# Reading a nanobody's interface with a Chroococcales acetyltransferase

An aspartate on a loop of the target stood out at this site, because much of the starting nanobody's CDR3 hydrogen bonded to it through backbone atoms. The target was a GCN5-related N-acetyltransferase from Chroococcales, possibly a single domain of it, and the binder was a 119-residue VHH.

Target sequence: MYSIRPEIKDDVEGVRLLLEKTFGRPQEADLVDTLREREVITLSMVAHIDGQIVGYIAFSPVEIESESSTQKILGLAPLAILPPYQRQEIGSKLVETGLIECQKMGYQAIVVLGAPEFYNRFGFRQASLYQLYSSFDIPSEFFMVKELLNGALGGHKGVVNYQPEFNQV

Starting nanobody: QVQLAETGGGLVQPGGARTLSCAASESIDSMAMMGWYRQAPGKPRELVAEIIIVMGTIYGDSLKGRFTISRDNAANTVNLQMNNLAPEDTALYYCNAAPGRGRRGKLYWGQGTQVTVSS

This is the structural model for those sequences.
Amino acid sequence: MYSIRPEIKDDVEGVRLLLEKTFGRPQEADLVDTLREREVITLSMVAHIDGQIVGYIAFSPVEIESESSTQKILGLAPLAILPPYQRQEIGSKLVETGLIECQKMGYQAIVVLGAPEFYNRFGFRQASLYQLYSSFDIPSEFFMVKELLNGALGGHKGVVNYQPEFNQV
Amino acid sequence: QVQLAETGGGLVQPGGARTLSCAASESIDSMAMMGWYRQAPGKPRELVAEIIIVMGTIYGDSLKGRFTISRDNAANTVNLQMNNLAPEDTALYYCNAAPGRGRRGKLYWGQGTQVTVSS
């Protein structure tokens, strides 16, 4: 039985271990640490079992390269689940809960880089349909967006930039 | 051109385990994305596992927590550990990768390695 809740300061070490295990290197955990230090993580949540951190999701602001960048858009990254716990659908619950919380906070849309086979179920669609493009050079079907507020992306187009710390990995 | 070569396939008994390896012709540290997919005869290709650096690690729904994707920097491979294999896991397993820079979003695929689960 797992529980999902907002991240707290006591989770930091457990989140680091999870990210290092999931990605096989320290850079993703280092990224999250630097985002915390600069206080640009808008929402982060953990999944845990008996005090062990088994899942993590974070949302941070992104910007569209345009003349007006007043949109309230977040990027979903990272999403990580400890491999032995995959069959409990923890990743889906983290995404669902996170999207609900971002909507309650008044955010207009979420972007993600991830497999369409996973993200389509949450209402994400290929971002190029909204004339939005990744600043990372990966296949376009993997860059996706979900409007949390209907019509929020109208009138804006261009390359989406994550927080600058994402460029260092 | 990035070239990917899968190894580790073969015949395995139900309940068995197997590790697939995907060797890349370039450093796996230069890959923004690496993953494993599978295709059984007469079925659509399905996601097994995907690592996108910084962004996340996602597993396909049908795996029931039995499969683990991981990087092995020393071997320059991305590996898929498969446990408790069953006949429904019989498929051709493909590795893919995208460098994330300088290749216009090009997605590269290996030729695949067959895993056959039988009694």
């Amino acid at each position: 039985m797992y529980s999902i809740r907002p991240e707290i300061k006591d989770d930091v070490e457990g989140v680091r271990l999870l990210l290092e295990k999931t990605f096989g290197r320290p850079q993703e955990a280092d990224l999250v640490d630097t985002l915390r230090e600069r206080e640009v993580i808008t929402l982060s949540m953990v999944a845990h079992i008996d005090g062990q951190i088994v899942g993590y999701i974070a949302f941070s602001p992104v910007e569209i390269e345009s003349e007006s960048s007043t949109q309230k858009i977040l990027g979903l990254a990272p999403l990580a689940i400890l491999p032995p716990y995959q069959r409990q659908e923890i990743g889906s619950k983290l995404v669902e809960t996170g999207l609900i919380e971002c909507q309650k906070m008044g955010y207009q849309a979420i972007v993600v880089l991830g497999a369409p086979e996973f993200y389509n179920r949450f209402g994400f669609r290929q971002a190029s349909l909204y004339q939005l493009y990744s600043s990372f050079d990966i296949p376009s079907e993997f860059f996706m967006v979900k409007e949390l507020l209907n019509g929020a992306l109208g009138g804006h187009k261009g390359v989406v930039n994550y927080q600058p710390e994402f460029n260092q990995v | 051109q990035v070239q990917l070569a899968e190894t580790g396939g073969g015949l395995v008994q139900p309940g068995g385990a197997r590790t697939l390896s995907c060797a890349a012709s370039e450093s796996i540290d230069s890959m923004a994305m690496m993953g494993w997919y599978r295709q059984a005869p007469g079925k659509p290709r399905e996601l097994v596992a995907e690592i996108i650096i910084v962004m996340g690690t996602i597993y396909g729904d049908s795996l029931k927590g039995r499969f683990t994707i991981s990087r092995d920097n020393a071997a320059n491979t991305v590996n898929l550990q498969m446990n408790n294999l069953a006949p429904e896991d019989t498929a051709l397993y493909y590795c893919n990768a995208a460098p994330g820079r300088g290749r216009r979003g090009k997605l590269y695929w290996g030729q695949g390695t067959q895993v056959t689960v039988s009694s």

All structures were modelled, and all effects on binding were predicted from those models, with nothing measured. Numbering runs sequentially along each chain and follows no antibody scheme.

That aspartate was Asp137. Nearby, the binder's CDR2 hydrogen bonded to the backbone of target Leu79 and reached a hydrophobic pocket lined by Leu113, Phe136 and Tyr162. Each variant was built on and compared with the baseline, meaning the best design so far.

## CDR3 and the flanks of CDR2

The first variant had leucine in place of Ile58, which had rested against target Leu79, Phe118 and Tyr119, and phenylalanine in place of Gly105, whose backbone had bonded to target Asp137. It was far inferior by the score. No reliable binding pose emerged, so neither substitution could be singled out.

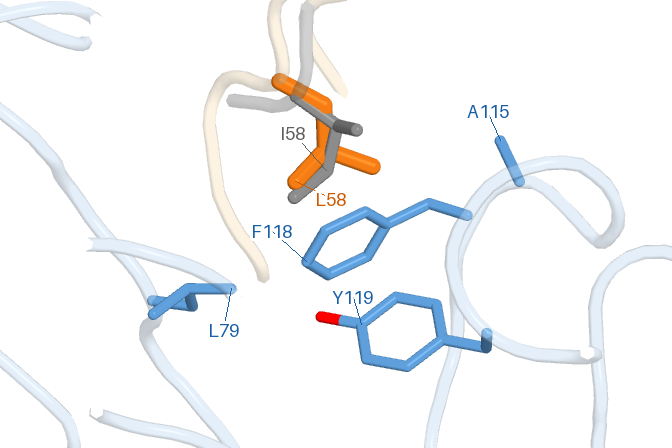
Leucine in place of Ile58 near target Leu79, Phe118 and Tyr119, with the old side chain gray, the new one orange and target residues blue. Here and below, any dashes link polar atoms that lie close in one sampled model; a bond that most other predictions lack is treated as absent in the text.

Next came lysine in place of Arg101, which had only grazed target Asp137, and asparagine in place of Leu107, which had lain against target Pro139. The pair was expected to hurt badly. Both new residues made only glancing contact, and the binder's Arg103 lost its bond to Asp137. A polar amide was probably a poor partner for the nonpolar proline ring.

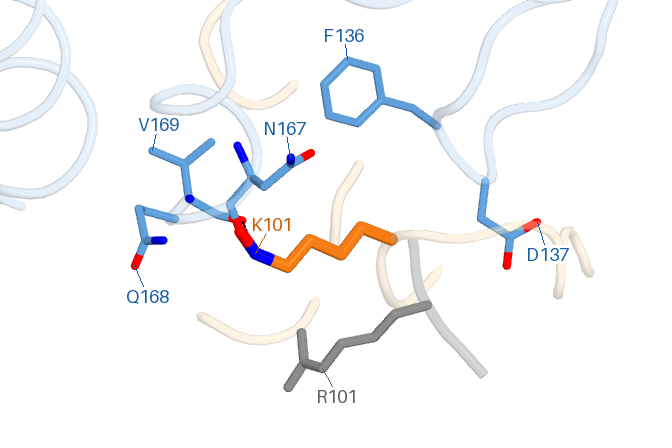
Lysine in place of Arg101 near target Asp137, Asn167, Gln168 and Val169, with the old binder laid onto the new pose.

Another variant combined tryptophan in place of Ile52, a neighbor of target Gly114, with aspartate in place of Leu107, the partner of target Pro139. In silico it underperformed by a wide margin. Trp52 reached target Pro139 and Phe142, while the binder's Met33 and Ala98 lost their contacts there and Asp107 found no steady partner. The large ring may have displaced them, and a carboxylate would hardly replace leucine's hydrophobic contact.

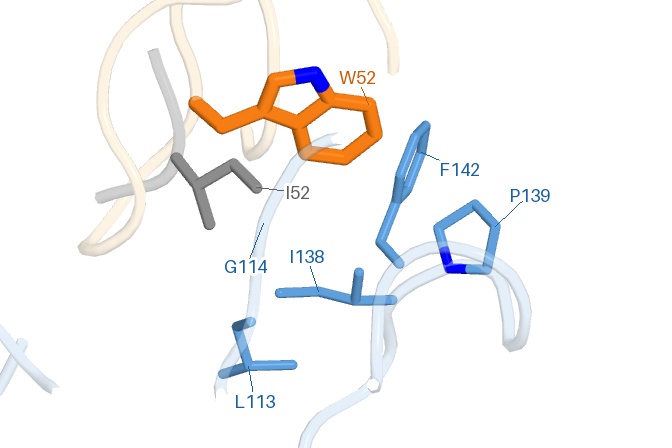
Tryptophan in place of Ile52, with target Gly114, Pro139 and Phe142.

Lysine in place of Gly56, which had brushed target Phe23 and Leu79, was tested alongside leucine in place of Gly105, beside target Asp137. The result was far inferior by the score, and the complex could not be modelled with confidence. Either glycine may have provided clearance or a backbone shape that a larger residue could not.

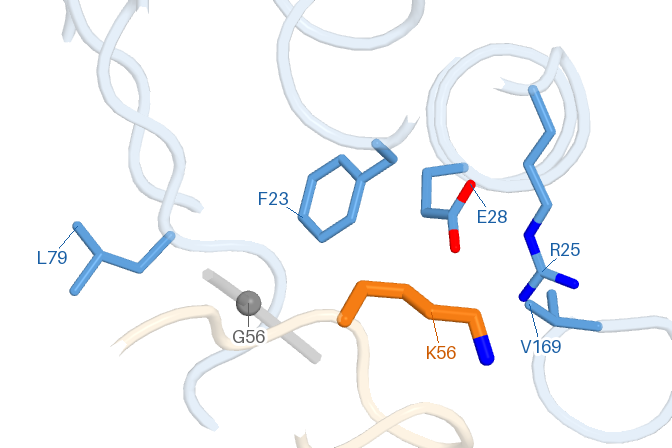
Lysine in place of Gly56, near target Phe23, Glu28 and Leu79.

Gly102 and Gly105 had each bonded to target Asp137 through the backbone, and the next variant put arginine in place of both. This was expected to hurt. Arg105 made a salt bridge with Asp137 and bonded to the backbone of target Ser134, Phe136 and Ile138, but Arg102 hardly met the target. Complementary charge apparently did not make up for disturbing the loop's backbone bonding.

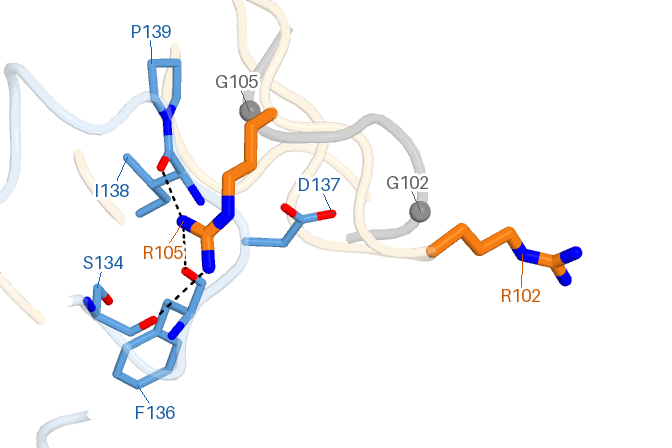
Arginine in place of Gly102 and Gly105, with target Ser134, Phe136, Asp137 and Ile138.

Lysine in place of Met33, which had contacted target Phe142, came with glutamate in place of Ile53, which had leaned on target Arg25. The variant underperformed severely in silico and gave no trustworthy pose. Glutamate might seem a match for arginine, but target Glu28 was also close, and both substitutions put charge where nonpolar side chains had been.

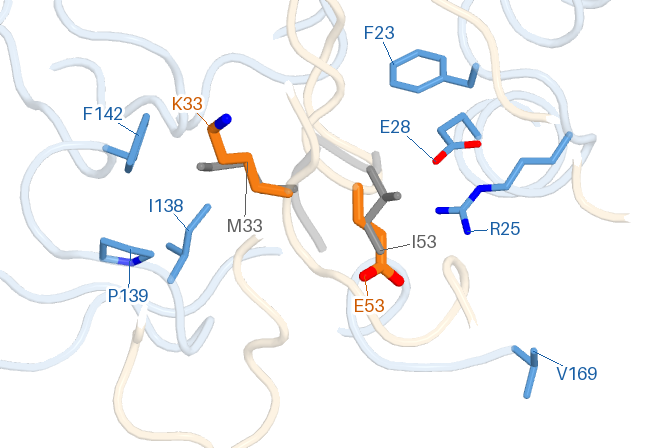
Glutamate in place of Ile53 and lysine in place of Met33, with target Arg25, Glu28 and Phe142.

The following variant used serine in place of Gly100, whose backbone had paired with that of target Asp137, and leucine in place of Arg101, a marginal contact of the same residue. It was expected to hurt considerably. The backbone bond vanished, and the binder's Met55 traded target Phe136 for Ala77. These modest changes did not fully explain so large a drop.

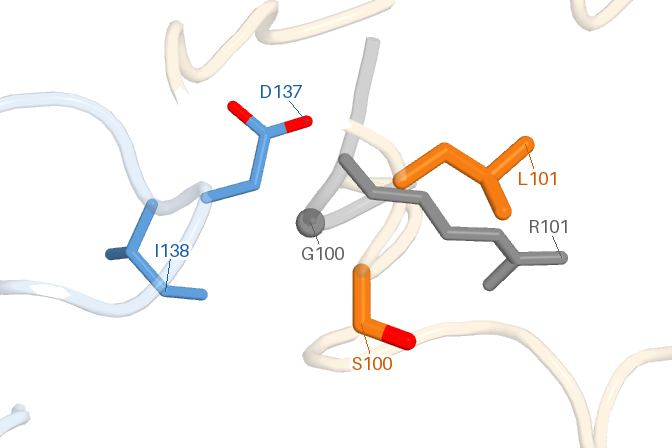
Serine in place of Gly100 and leucine in place of Arg101, beside target Asp137 and Ile138.

## The CDR2 tip and its pocket

Met55 had occupied the target's Leu113, Phe136 and Tyr162 pocket, and both it and Thr57 had bonded to the backbone of target Leu79. A variant with phenylalanine in place of Met55 and valine in place of Thr57 was superior by the score and became the baseline. Phe55 kept methionine's contacts and added target Ala77, while Val57 settled against target Thr22 without the backbone bond. Added nonpolar contact plausibly outweighed that loss and the loss of the Asp137 bonds from the binder's Arg103 and Arg104, though credit could not be divided between the substitutions.

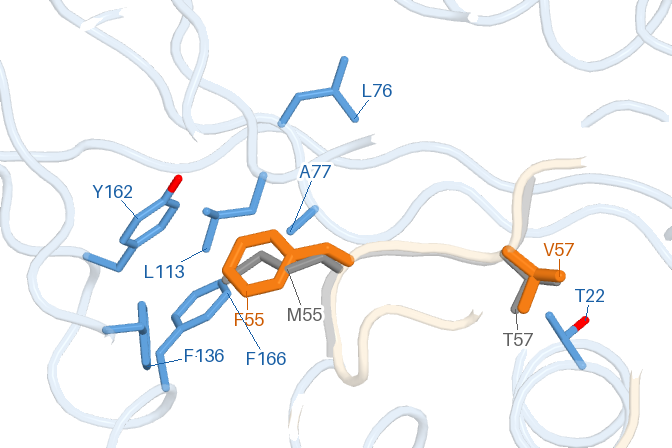
Phenylalanine in place of Met55 and valine in place of Thr57, with target Thr22, Ala77, Leu113, Phe136 and Tyr162.

Val54 had touched target Leu31, Phe166 and Val169 while its backbone bonded to Glu28. Isoleucine in place of Val54, together with leucine in place of the lightly engaged Arg101, underperformed in silico. Ile54 kept the Glu28 bond but lost Leu31, Leu101 made no steady contact, and the binder's Gly100 let go of Asp137. Position 54 may have had little room for extra bulk.

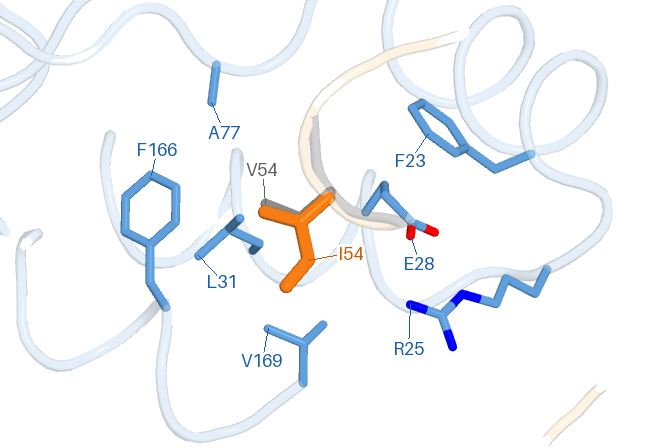
Isoleucine in place of Val54, with target Glu28, Leu31, Phe166 and Val169.

Then came leucine in place of Val54, at that same spot, and leucine in place of Ile52, which now contacted target Leu113 and Gly114. By the score this was much inferior. Leu52 kept both partners, but Leu54 lost the Glu28 bond and its contacts with Leu31 and Phe166, lying against target Phe136 and Val169. That suggested crowding at position 54 as the likelier cause.

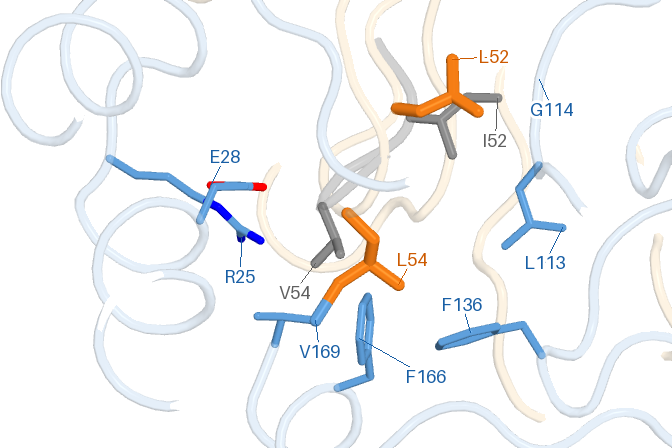
Leucine in place of Val54 and Ile52, with target Glu28, Leu113, Gly114, Phe136 and Val169.

## The edges of the site and the CDR2 core

Tyr59 had contacted target Gln86 and made a backbone bond to Gln88, while Gly105 now only skimmed the target's Asp137 loop. Phenylalanine in place of Tyr59 with serine in place of Gly105 was expected to hurt. Ser105 bonded to target Asp137 and Ile138, but Phe59 lacked the Gln88 bond, and the binder's Gly100 and Val54 lost Asp137 and Leu31, respectively. The local gains seemed to be offset elsewhere.

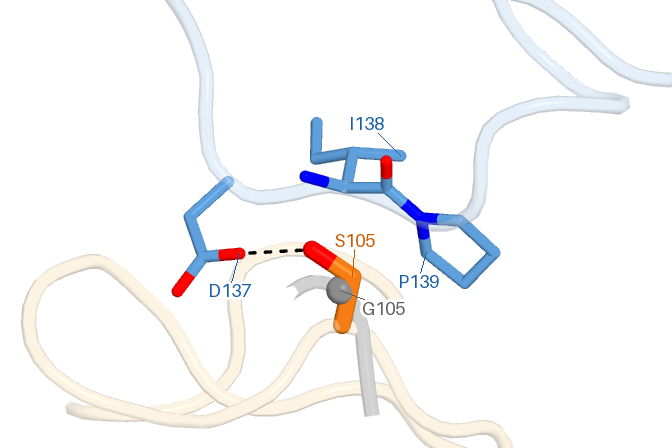
Serine in place of Gly105, with target Asp137, Ile138 and Pro139.

The next variant carried proline in place of Ile53, the partner of target Arg25, and lysine in place of Gly100, which had bonded to the backbone of target Asp137. It was about level by the score, so the baseline stayed. Both new residues touched the target only lightly, while the binder's Ile51 and Ile52 picked up target Phe23 and Ile138, perhaps compensating.

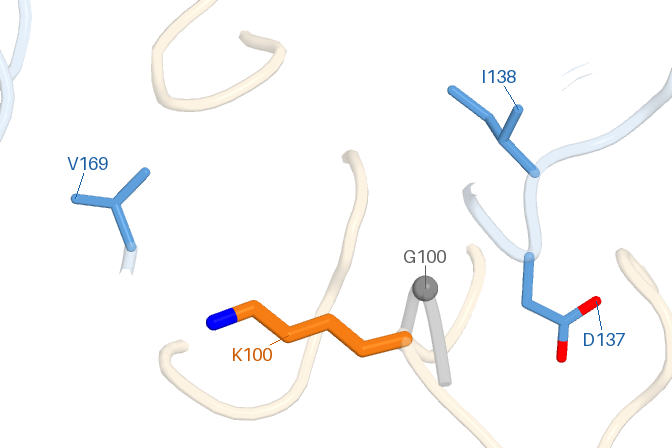
Lysine in place of Gly100, near target Asp137, Ile138 and Val169.

Leucine in place of Phe55, the pocket residue, was paired with asparagine in place of Gly102, a backbone partner of target Asp137. This underperformed heavily in silico. Asn102 kept its bond, and the binder's Arg103, Arg104 and Gly105 regained theirs, but Leu55 no longer reached target Phe136 or Tyr162. An underfilled pocket was the likely cost, and better CDR3 bonding did not rescue it.

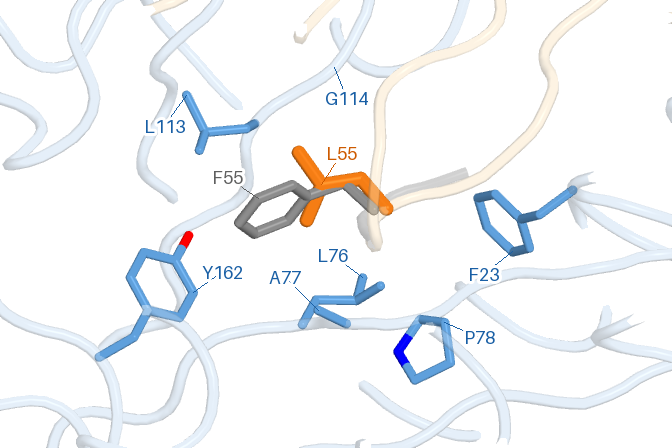
Leucine in place of Phe55, with target Ala77, Leu113 and Tyr162.

Tryptophan in place of Asp29, which had grazed target Arg25, and asparagine in place of Tyr59, beside target Gln86 and Gln88, together proved inferior by the score. Trp29 lay against Arg25, and Asn59 hydrogen bonded to Gln86. As with Phe59, however, the Gln88 bond disappeared, hinting that tyrosine suited this edge better.

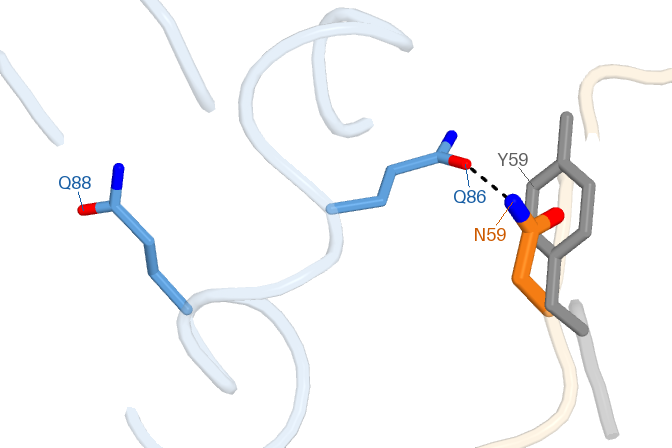
Asparagine in place of Tyr59, with target Gln86 and Gln88.

Ile58 was now contacting target Ala115 and Phe118, and Arg101 remained peripheral. Tyrosine in place of Ile58 with phenylalanine in place of Arg101 was expected to make little difference and was not kept. Tyr58 added target Gly114 and a hydrogen bond to Tyr119, while Phe101 stayed marginal. The binder's Ile52 and Val54 lost target Leu113 and Leu31, which may have cancelled the gain.

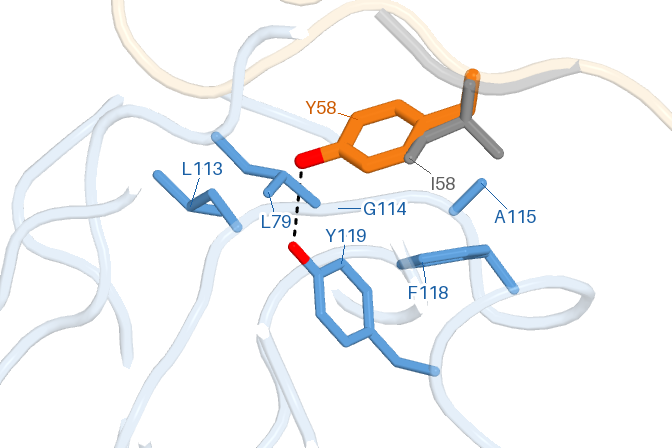
Tyrosine in place of Ile58, with target Gly114, Ala115, Phe118 and Tyr119.

Another variant had glutamate in place of Asp29, at the fringe of target Arg25, and glycine in place of Val54, which had touched target Leu31, Phe166 and Val169. It outperformed the baseline in silico and replaced it. Glu29 had no steady partner, and Gly54 kept only the backbone bond to target Glu28. The binder's Val57 gained a backbone bond to target Leu79, and Ile58 returned to that residue. Removing bulk may have let CDR2 seat better, consistent with the larger residues tried at 54, although glycine was never tested alone.

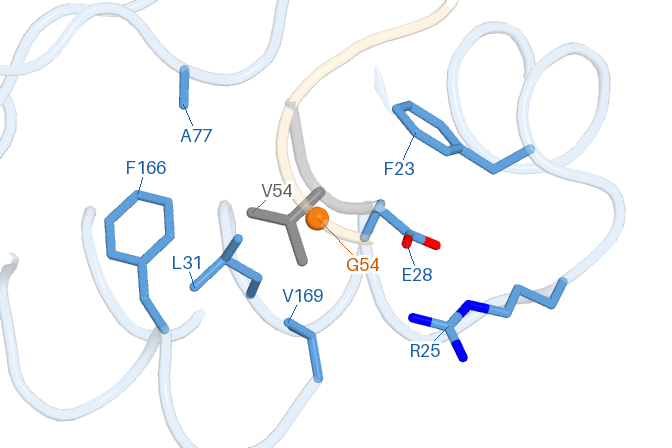
Glycine in place of Val54, with target Glu28, Leu31, Phe166 and Val169.

Phe55 was now contacting target Phe166 as well as its earlier partners, while Gly100 only brushed target Asp137. Methionine in place of Phe55 with lysine in place of Gly100 was expected to help, and both were kept. Met55 held the Leu79 bond and every pocket contact except Ala77. Lys100 sat near target Arg25, an unfavorable pairing of like charges, so the contacts did not explain the gain. Flexible methionine may simply have suited the loop once position 54 was glycine.

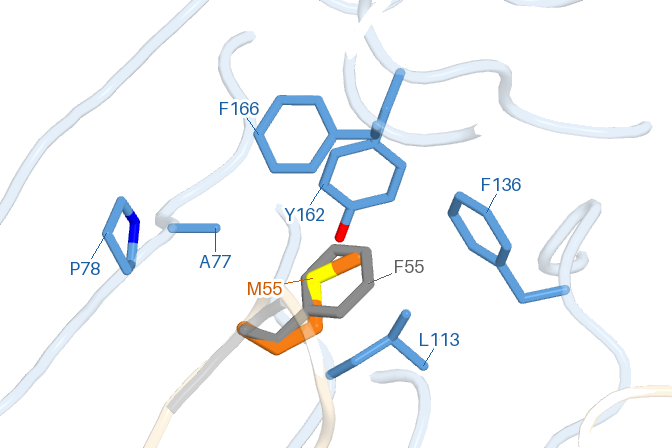
Methionine in place of Phe55, with target Ala77, Leu113, Phe136, Tyr162 and Phe166.

## The whole interface

That last variant was the best overall, far superior to the start by the score and with a confidently modelled interface. It carried Glu29, Gly54, Val57 and Lys100, with position 55 back at its original methionine.

Final nanobody: QVQLAETGGGLVQPGGARTLSCAASESIESMAMMGWYRQAPGKPRELVAEIIIGMGVIYGDSLKGRFTISRDNAANTVNLQMNNLAPEDTALYYCNAAPKRGRRGKLYWGQGTQVTVSS

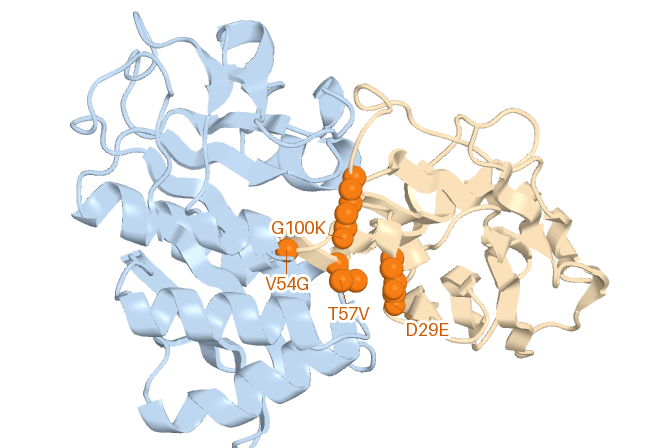
The final complex, with the target pale blue, the binder pale orange and side chains that differ from the start as orange spheres.

The predictions favored an interface built around CDR2. Binder position 55 needed a hydrophobic side chain that reached target Phe136 and Tyr162, as methionine and phenylalanine could and leucine did not. Glycine at 54 and valine at 57 went with backbone bonds to target Glu28 and Leu79. Isoleucine at 58 suited target Ala115 and Phe118, with tyrosine apparently tolerated, and Tyr59 suited the edge at target Gln86.

In CDR3, the models favored keeping Gly102 and Gly105, whose stretch of backbone bonded to target Asp137, and keeping nonpolar Leu107 against target Pro139. They argued against enlarging positions 54, 56, 102 or 105, making 107 polar, or putting charge at 33 and 53. Since every substitution was tested with a partner, these preferences remained inferences about individual positions.